# A minibinder against 5-formyltetrahydrofolate cyclo-ligase

The starting design was a 65-residue minibinder that laid its second and third helices across a loop-rich surface of an alphaproteobacterial 5-formyltetrahydrofolate cyclo-ligase. All structures and binding outcomes here were predicted by computer, not measured.

Target sequence: MKYDKSFLRNKSLLLRKKKYLTVKKFNYNLIFRLIRKHFHSKKITIGGYYPSNYEVNILKFIEKASKKKFRITLPVVKSSNKMSFKSWVFKEPLYVNQFGILEPKNSIKEIIPDLIMVPLVAFDNRLNRIGYGKGYYDRSLRKISKIKKNAISLGIAYSFQKCKKIPTNSHDFKLDYIFTEKGIINSN

Starting binder: MSKRERLKKAIKKLKKEIKKEGLPGEAEQVKQQLEYLEKHSSTKALEVAFEGLKKKFEELKKAAK

The two are predicted to dock like this:
């Protein structure tokens, strides 16, 4: 029996909904260590996300990063195929867009993040991932990687979201790292 | 009663209505985001987001009939 991405996505979404409360503690200091490894003492721009749909709740990390003077950005969907990142000051108002997604106040300037935290539904040992099927992160990560060669993509997941093998095609963007409650995983 | 307390009561009422309607997917996301905002937002930020999420839920109800 062959599994396609749609089947794996649906199965993994149900599993995440069932088990997300079983994971209680994440060591966010590992993310700050990763930042120091790649960017040293620079106060970089971080592309986060506002958690929804049983995703890992990174709001404590965002709060800590903000206190450390890192610039926080959140994704903003502009059209059916366009996503960008815009500045957000932690605890300031967010507005619901036409897709039901919380977005920061409409800023005139798009910002290219140095570190992109990517929510995902499933991943494998080769750092392939399954997202929600809309391709926003694949397109954005590909664009960012061309503009900022030192940008780092970090998948955010629970360890139980790991699959044995995820089918891929030439358009899929492979992540640099994945962070779970068990630590940081890389392909290198 | 404080503005925060009134918002919390309004959020509780909306979450109960979301559960009663039984709409899948996007309605469940509205409920979860209300829970995160209640824990992690200023009162002003909570009010702004609540109004938007309530409106989104009403649209979802309308589309489902």
């Amino acid at each position: 029996m062959k599994y396609d991405k749609s089947f794996l996505r649906n199965k993994s979404l149900l599993l995440r909904k069932k088990k997300y409360l079983t994971v209680k503690k994440f060591n966010y200091n590992l993310i700050f260590r990763l930042i120091r490894k790649h960017f040293h003492s620079k106060k970089i721009t971080i592309g986060g996300y506002y958690p929804s749909n049983y995703e890992v709740n990174i709001l404590k990390f965002i709060e800590k990063a903000s206190k450390k003077k890192f610039r926080i950005t959140l994704p903003v969907v502009k059209s059916s195929n366009k996503m960008s990142f815009k500045s957000w000051v932690f605890k300031e108002p967010l507005y619901v867009n036409q897709f039901g997604i919380l977005e920061p106040k409409n800023s005139i300037k798009e910002i290219i993040p140095d570190l992109i935290m990517v929510p995902l539904v499933a991943f494998d040992n080769r750092l392939n991932r399954i997202g929600y099927g809309k391709g926003y992160y694949d397109r954005s990560l590909r664009k960012i990687s061309k503009i900022k060669k030192n940008a780092i993509s970090l998948g955010i997941a629970y360890s139980f979201q790991k699959c044995k093998k995820i089918p891929t095609n030439s358009h899929d963007f492979k992540l640099d790292y994945i962070f779970t409650e068990k630590g940081i995983i890389n392909s290198n | 009663m404080s503005k925060r307390e009134r918002l919390k009561k309004a959020i509780k009422k909306l979450k109960k209505e979301i559960k009663k309607e039984g709409l899948p997917g996007e309605a469940e996301q509205v409920k979860q985001q209300l829970e995160y905002l209640e824990k992690h937002s200023s009162t002003k930020a909570l009010e702004v987001a609540f109004e938007g999420l309530k409106k989104k839920f009403e649209e979802l109800k309308k589309a489902a009939k």

Helix 2 followed the target's Y50–L59 stretch and also touched its L102. The connecting loop hydrogen-bonded to the backbone of target K91, and helix 3 continued along target E92–G100. Below, target residues are labelled as such, and all others belong to the binder. The parent sequence means the best design at the time, and it changed only when a mutant beat it.

## The contact faces of helices 2 and 3

The first mutant, Q32H, replaced a glutamine that lay against target S52, N53 and Y54 and hydrogen-bonded to the backbone of the latter two. It was predicted to engage the target about as tightly as the parent sequence. Histidine kept only the contact with target Y54, suggesting that those hydrogen bonds added little.

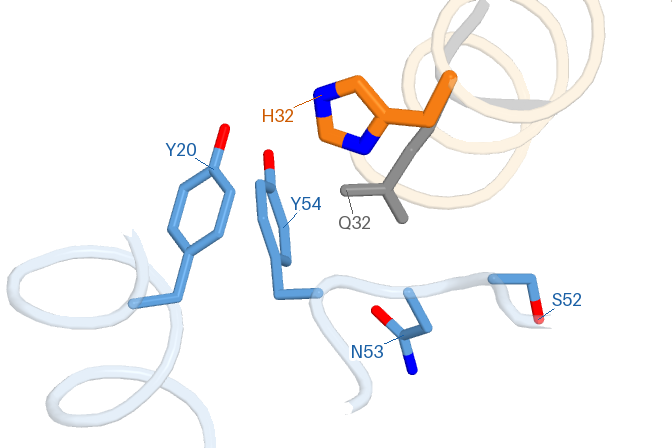
Q32H beside target Y20, S52, N53 and Y54, with the old side chain gray, the new one orange and target residues blue. In every panel, a dashed line is a polar contact in that particular model; the discussion ignores those that don't recur across predictions.

A49I enlarged a helix 3 alanine that just grazed target L94, V96 and L102. This mutant was modelled as a far weaker binder than the parent sequence. It could not be placed reliably on the target, perhaps because a branched side chain had no room there.

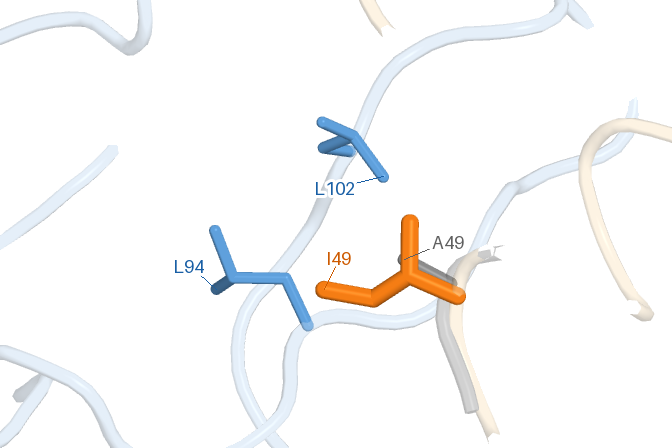
A49I overlaid on the parent pose, near target L94 and L102.

E28R reversed the charge of a residue that leaned on target Y54 and hydrogen-bonded to it. Carrying it, the binder was impaired in predicted binding. Arginine found no lasting partner, and Q32 lost contact with target N53. Losing the interaction with target Y54 was a plausible cause.

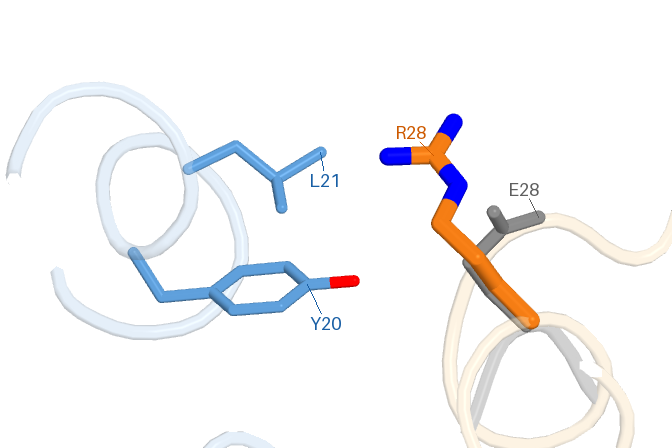
E28R near target Y20 and L21, with the old binder overlaid on the new pose.

L37F put a ring where leucine had rested against target Y50 and L102. The binder bearing it was expected to hold less tightly than the parent sequence. Phenylalanine kept both neighbours and added target L94, while Q32 slipped off target N53. Despite the new contact, the extra bulk may have disturbed the seating of helix 2.

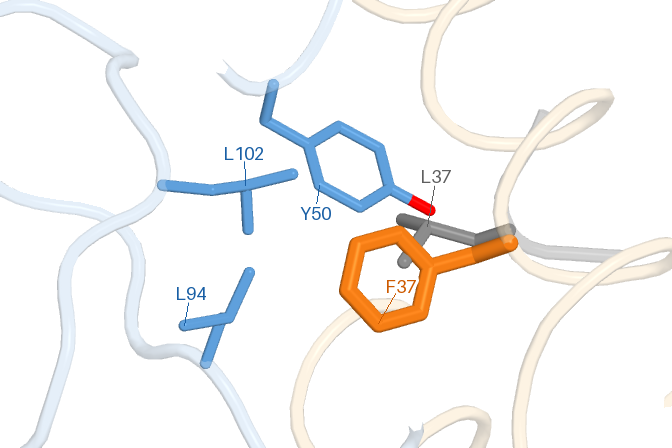
L37F among target Y50, L94 and L102.

E28Y and V48E came together, changing the hydrogen-bond partner of target Y54 and a valine lying on target P93 and Y95. The mutant was by far the weaker binder in the prediction. No dependable pose emerged. A carboxylate would probably suit those rings poorly, but either substitution could have been responsible.

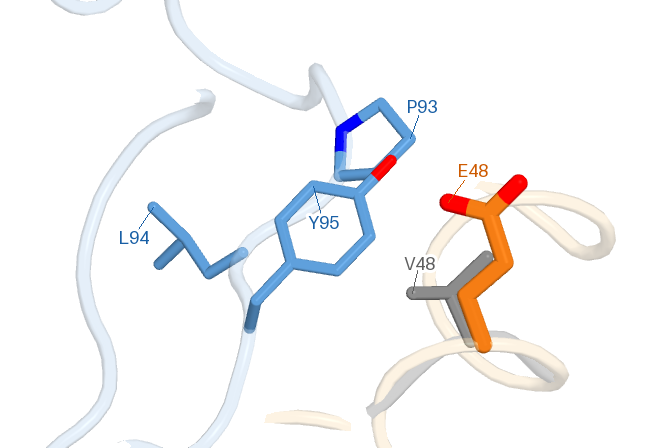
V48E overlaid on the parent pose, beside target P93, L94 and Y95.

V48I added one carbon to that same valine over target P93 and Y95. Computed binding improved, and this became the parent sequence. Isoleucine touched the same residues and may have filled the space over their rings better. Elsewhere, Y36 gained target Y50 and L59, while S42 lost its hydrogen bond to the target K91 backbone, so a shift in seating may also have mattered.

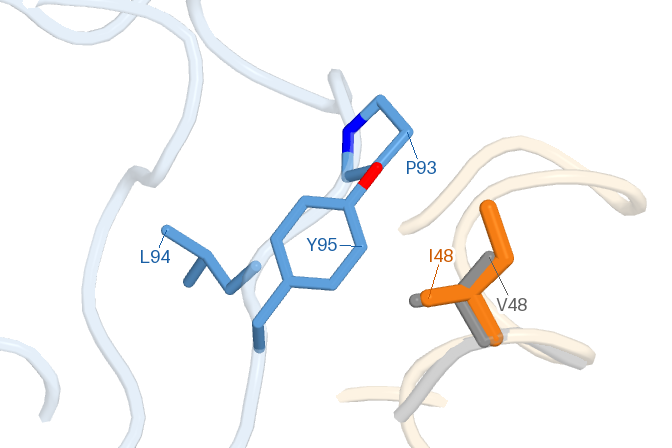
V48I beside target P93, L94 and Y95.

I48F and L53E changed the new isoleucine, on target P93 and Y95, and a leucine resting on target V96. The binder bearing both was predicted to engage far less tightly than the parent sequence. Its placement was uncertain. An oversized ring, a charge against a hydrophobic residue, or both could explain the loss.

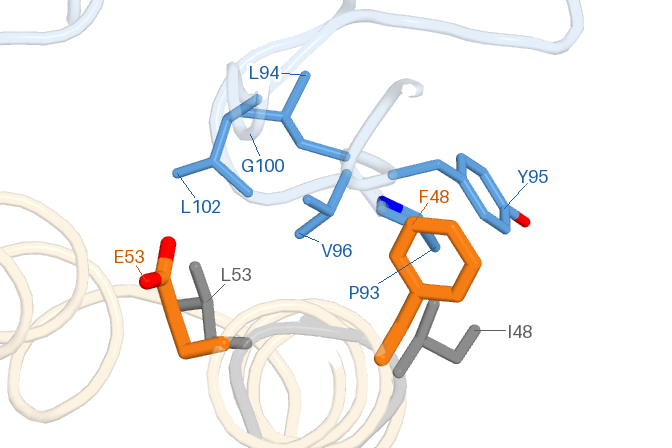
I48F and L53E overlaid on the parent pose, near target P93, Y95, V96 and L102.

Q29R and A45P replaced a glutamine touching target N53 and an alanine tucked against target E92 and P93. This mutant was modelled as much the weaker binder. Arginine made no persistent contact, and proline kept only target P93. Proline may have altered the start of helix 3, though its effect could not be separated from the arginine's.

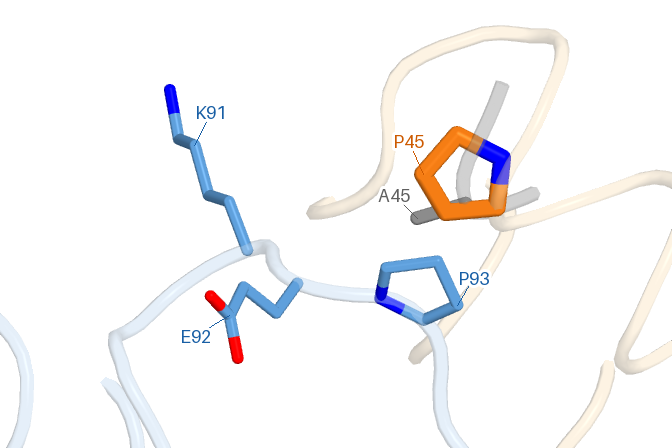
A45P beside target K91, E92 and P93.

## Helix 2 and the connecting loop

Y36T removed a ring that spanned target Y50, P51, N57 and L59. Predicted binding was essentially unchanged, so the parent sequence stayed. Threonine reached only target Y50, but new hydrogen bonds, from Q33 to the target G100 backbone and from H40 to target N57, may have compensated.

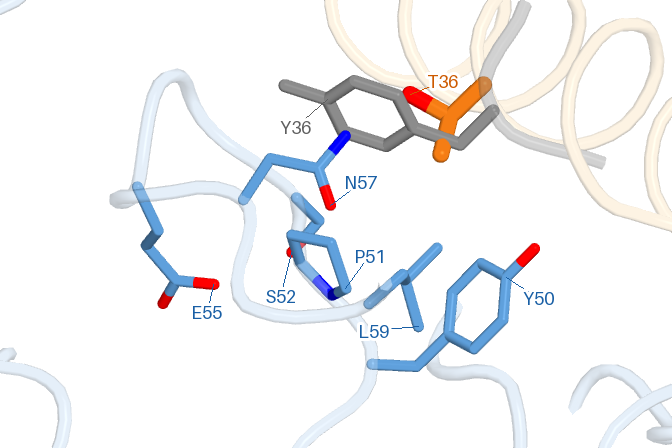
Y36T near target Y50, P51, N57 and L59.

H40Y changed a histidine at the end of helix 2 that sat against target L59. The binder bearing it was predicted to engage more tightly and became the parent sequence. Tyrosine bridged target L59 and F90, and S42 regained its bond to the target K91 backbone. The larger ring probably covered this hydrophobic pair better.

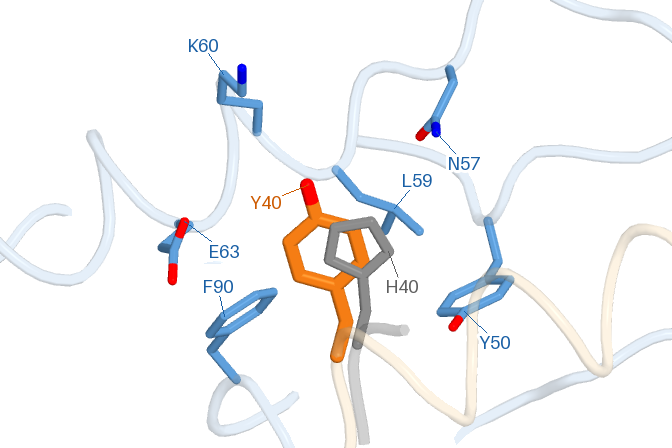
H40Y near target L59, E63 and F90.

Q29P put proline in place of the glutamine touching target N53. The mutant was modelled as neither clearly stronger nor weaker, and was not kept. Proline only brushed target S52 and N53, implying that glutamine had contributed little.

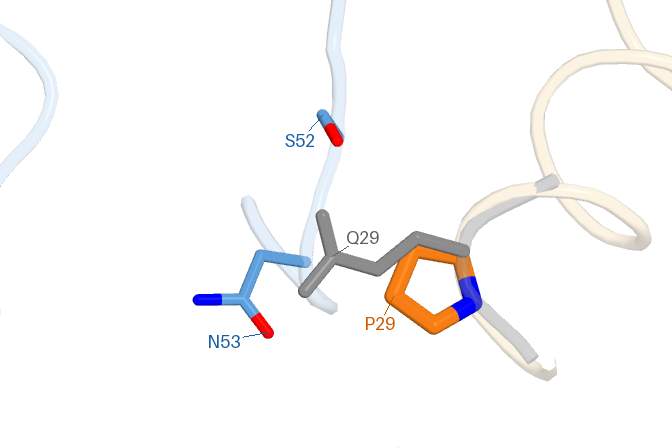
Q29P beside target S52 and N53.

Q29N and S42N changed that same neighbour of target N53 and the loop serine bonded to the target K91 backbone. Carrying both, the binder improved in computed binding and became the parent sequence. N29 settled against target S52 and hydrogen-bonded to the target N53 backbone. N42 kept the bonds to target K91 and added one to target E92, while K56 gained one to the target Q98 backbone. Short amides seemed well suited to these polar loops, although neither substitution was tested alone.

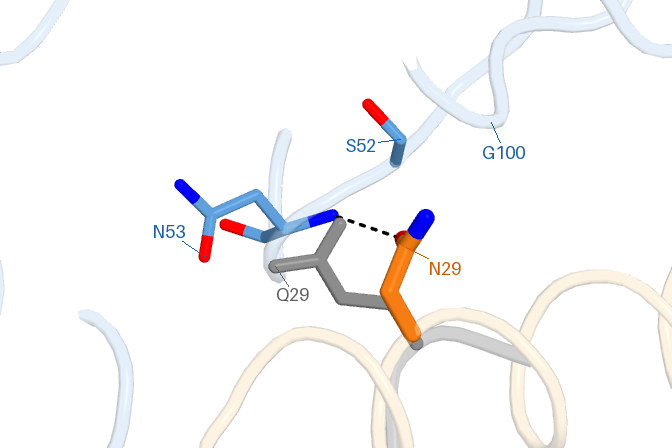
Q29N near target S52, N53 and G100.

## The rim and centre of the interface

S41A and K56G replaced a serine that skimmed target Y50 and K91 and a lysine that lay on target G100 and bonded to the target Q98 backbone. This binder was expected to engage less tightly than the parent sequence. Alanine still skimmed target K91, but glycine held no stable contact. The lost lysine contacts and glycine's poor helix propensity were plausible causes, without ruling out S41A.

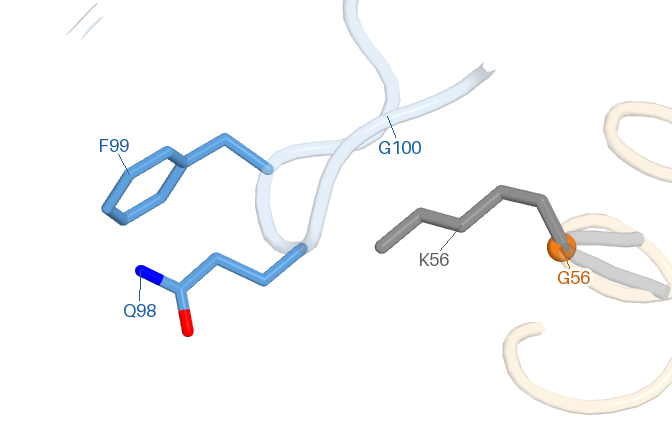
K56G near target Q98, F99 and G100.

E28L and Y40D removed a glutamate, by now salt-bridged to target K17 as well as bonded to target Y54, and the ring covering target L59 and F90. The mutant was predicted to be the far weaker binder. Leucine hardly reached either partner. Aspartate touched target F90 but sat near the negative charge of target E63, and N42 lost its main-chain bond to target K91 and its bond to target E92. Lost attraction and new repulsion may both have contributed.

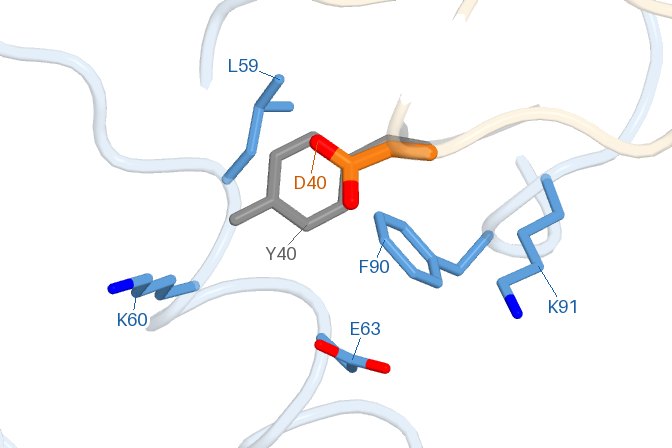
Y40D near target L59, E63, F90 and K91.

Y36F and Y40H took the hydroxyl off the ring on target Y50, P51, N57 and L59 and restored histidine over target L59 and F90. Modelled binding was impaired relative to the parent sequence. Both rings kept their neighbours, but N42 lost its bond to target E92, and K56 its bond to target Q98. Given the earlier H40Y result, the reversion was the likelier cause, which would mean that merely touching target F90 was not enough.

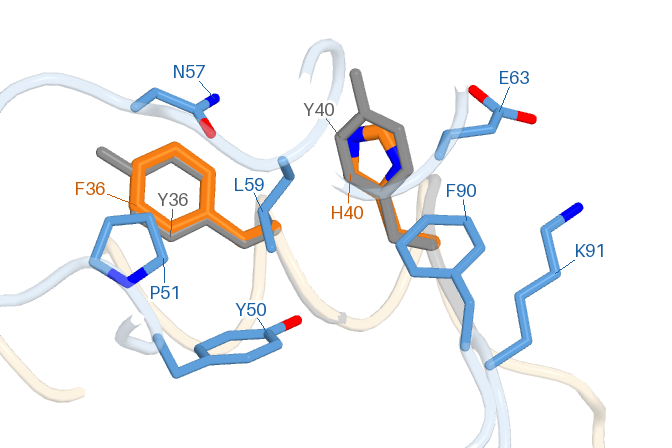
Y36F and Y40H near target Y50, P51, L59 and F90.

S41L enlarged the loop serine that lightly touched target Y50 and K91. It was predicted to engage about as tightly as the parent sequence and was not carried forward. Leucine rested on target K91, Q33 gained packing and a hydrogen bond with target Y50, and N29 shifted its packing from target S52 to target N53. L37, however, left target Y50 and L102, so gains and losses may have cancelled.

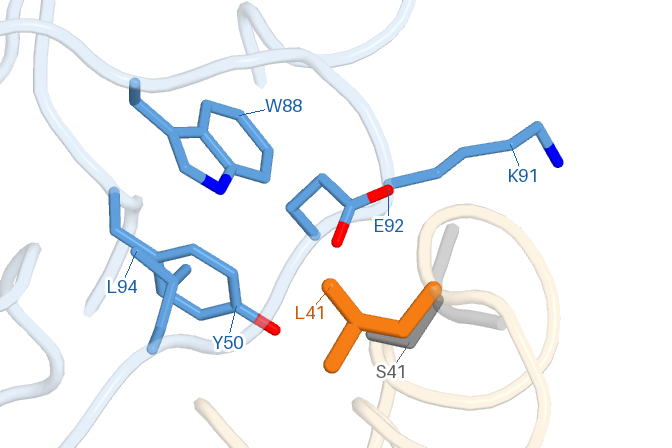
S41L near target Y50, W88, K91 and E92.

E28D shortened the acid paired with target K17 and Y54. The mutant was computed to be neither appreciably stronger nor weaker, and glutamate stayed. Aspartate preserved the salt bridge and hydrogen bond, although K56 lost its bond to target Q98. The carboxylate apparently mattered more than its reach.

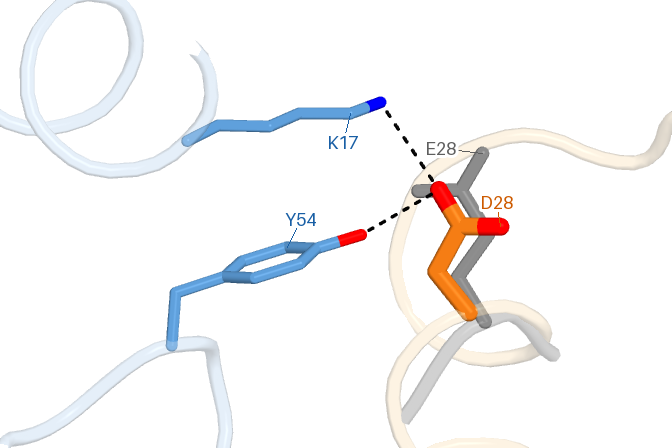
E28D beside target K17 and Y54.

L37M and A45W changed the leucine on target Y50 and L102 and the alanine against target E92 and P93. Carrying both, the binder was greatly impaired in predicted binding. No trustworthy pose was found. Tryptophan may have been too large for so close an approach, but methionine was not tested separately.

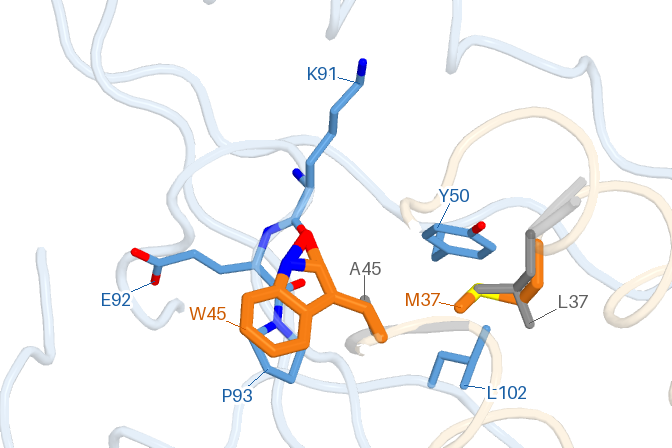
A45W and L37M near target Y50, E92, P93 and L102.

## The whole interface

The best design carried Q29N, H40Y, S42N and V48I. It was predicted to bind far better than the start, with a confidently modelled interface.

Final binder: MSKRERLKKAIKKLKKEIKKEGLPGEAENVKQQLEYLEKYSNTKALEIAFEGLKKKFEELKKAAK

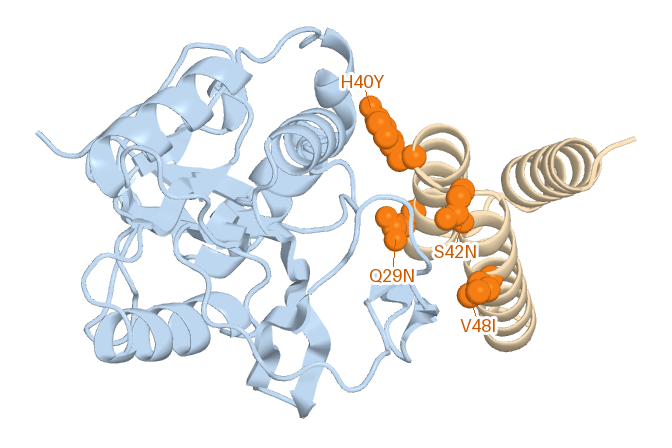
The final complex, with the target pale blue, the binder pale orange and side chains that differ from the start as orange spheres.

The predictions favored well-fitted side chains on two target patches: tyrosine at binder position 40 over target L59 and F90, and isoleucine at 48 over target P93 and Y95. Leucines at 37 and 53 completed the hydrophobic face. Around it, they favored an acid at 28 for target K17 and Y54, the asparagine pair at 29 and 42 for hydrogen bonds to the target's loops, and probably lysine at 56. Positions 32, 36 and 41 each tolerated a quite different side chain.

The predictions argued against extra bulk at 49, phenylalanine at 37 and arginine at 28. With less certainty, because these came in double mutants, they also disfavored acids at 40, 48 and 53, phenylalanine at 48, proline or tryptophan at 45, and glycine at 56. Where helix 3 ran close to the target, at 45 and 49, they favored keeping alanine.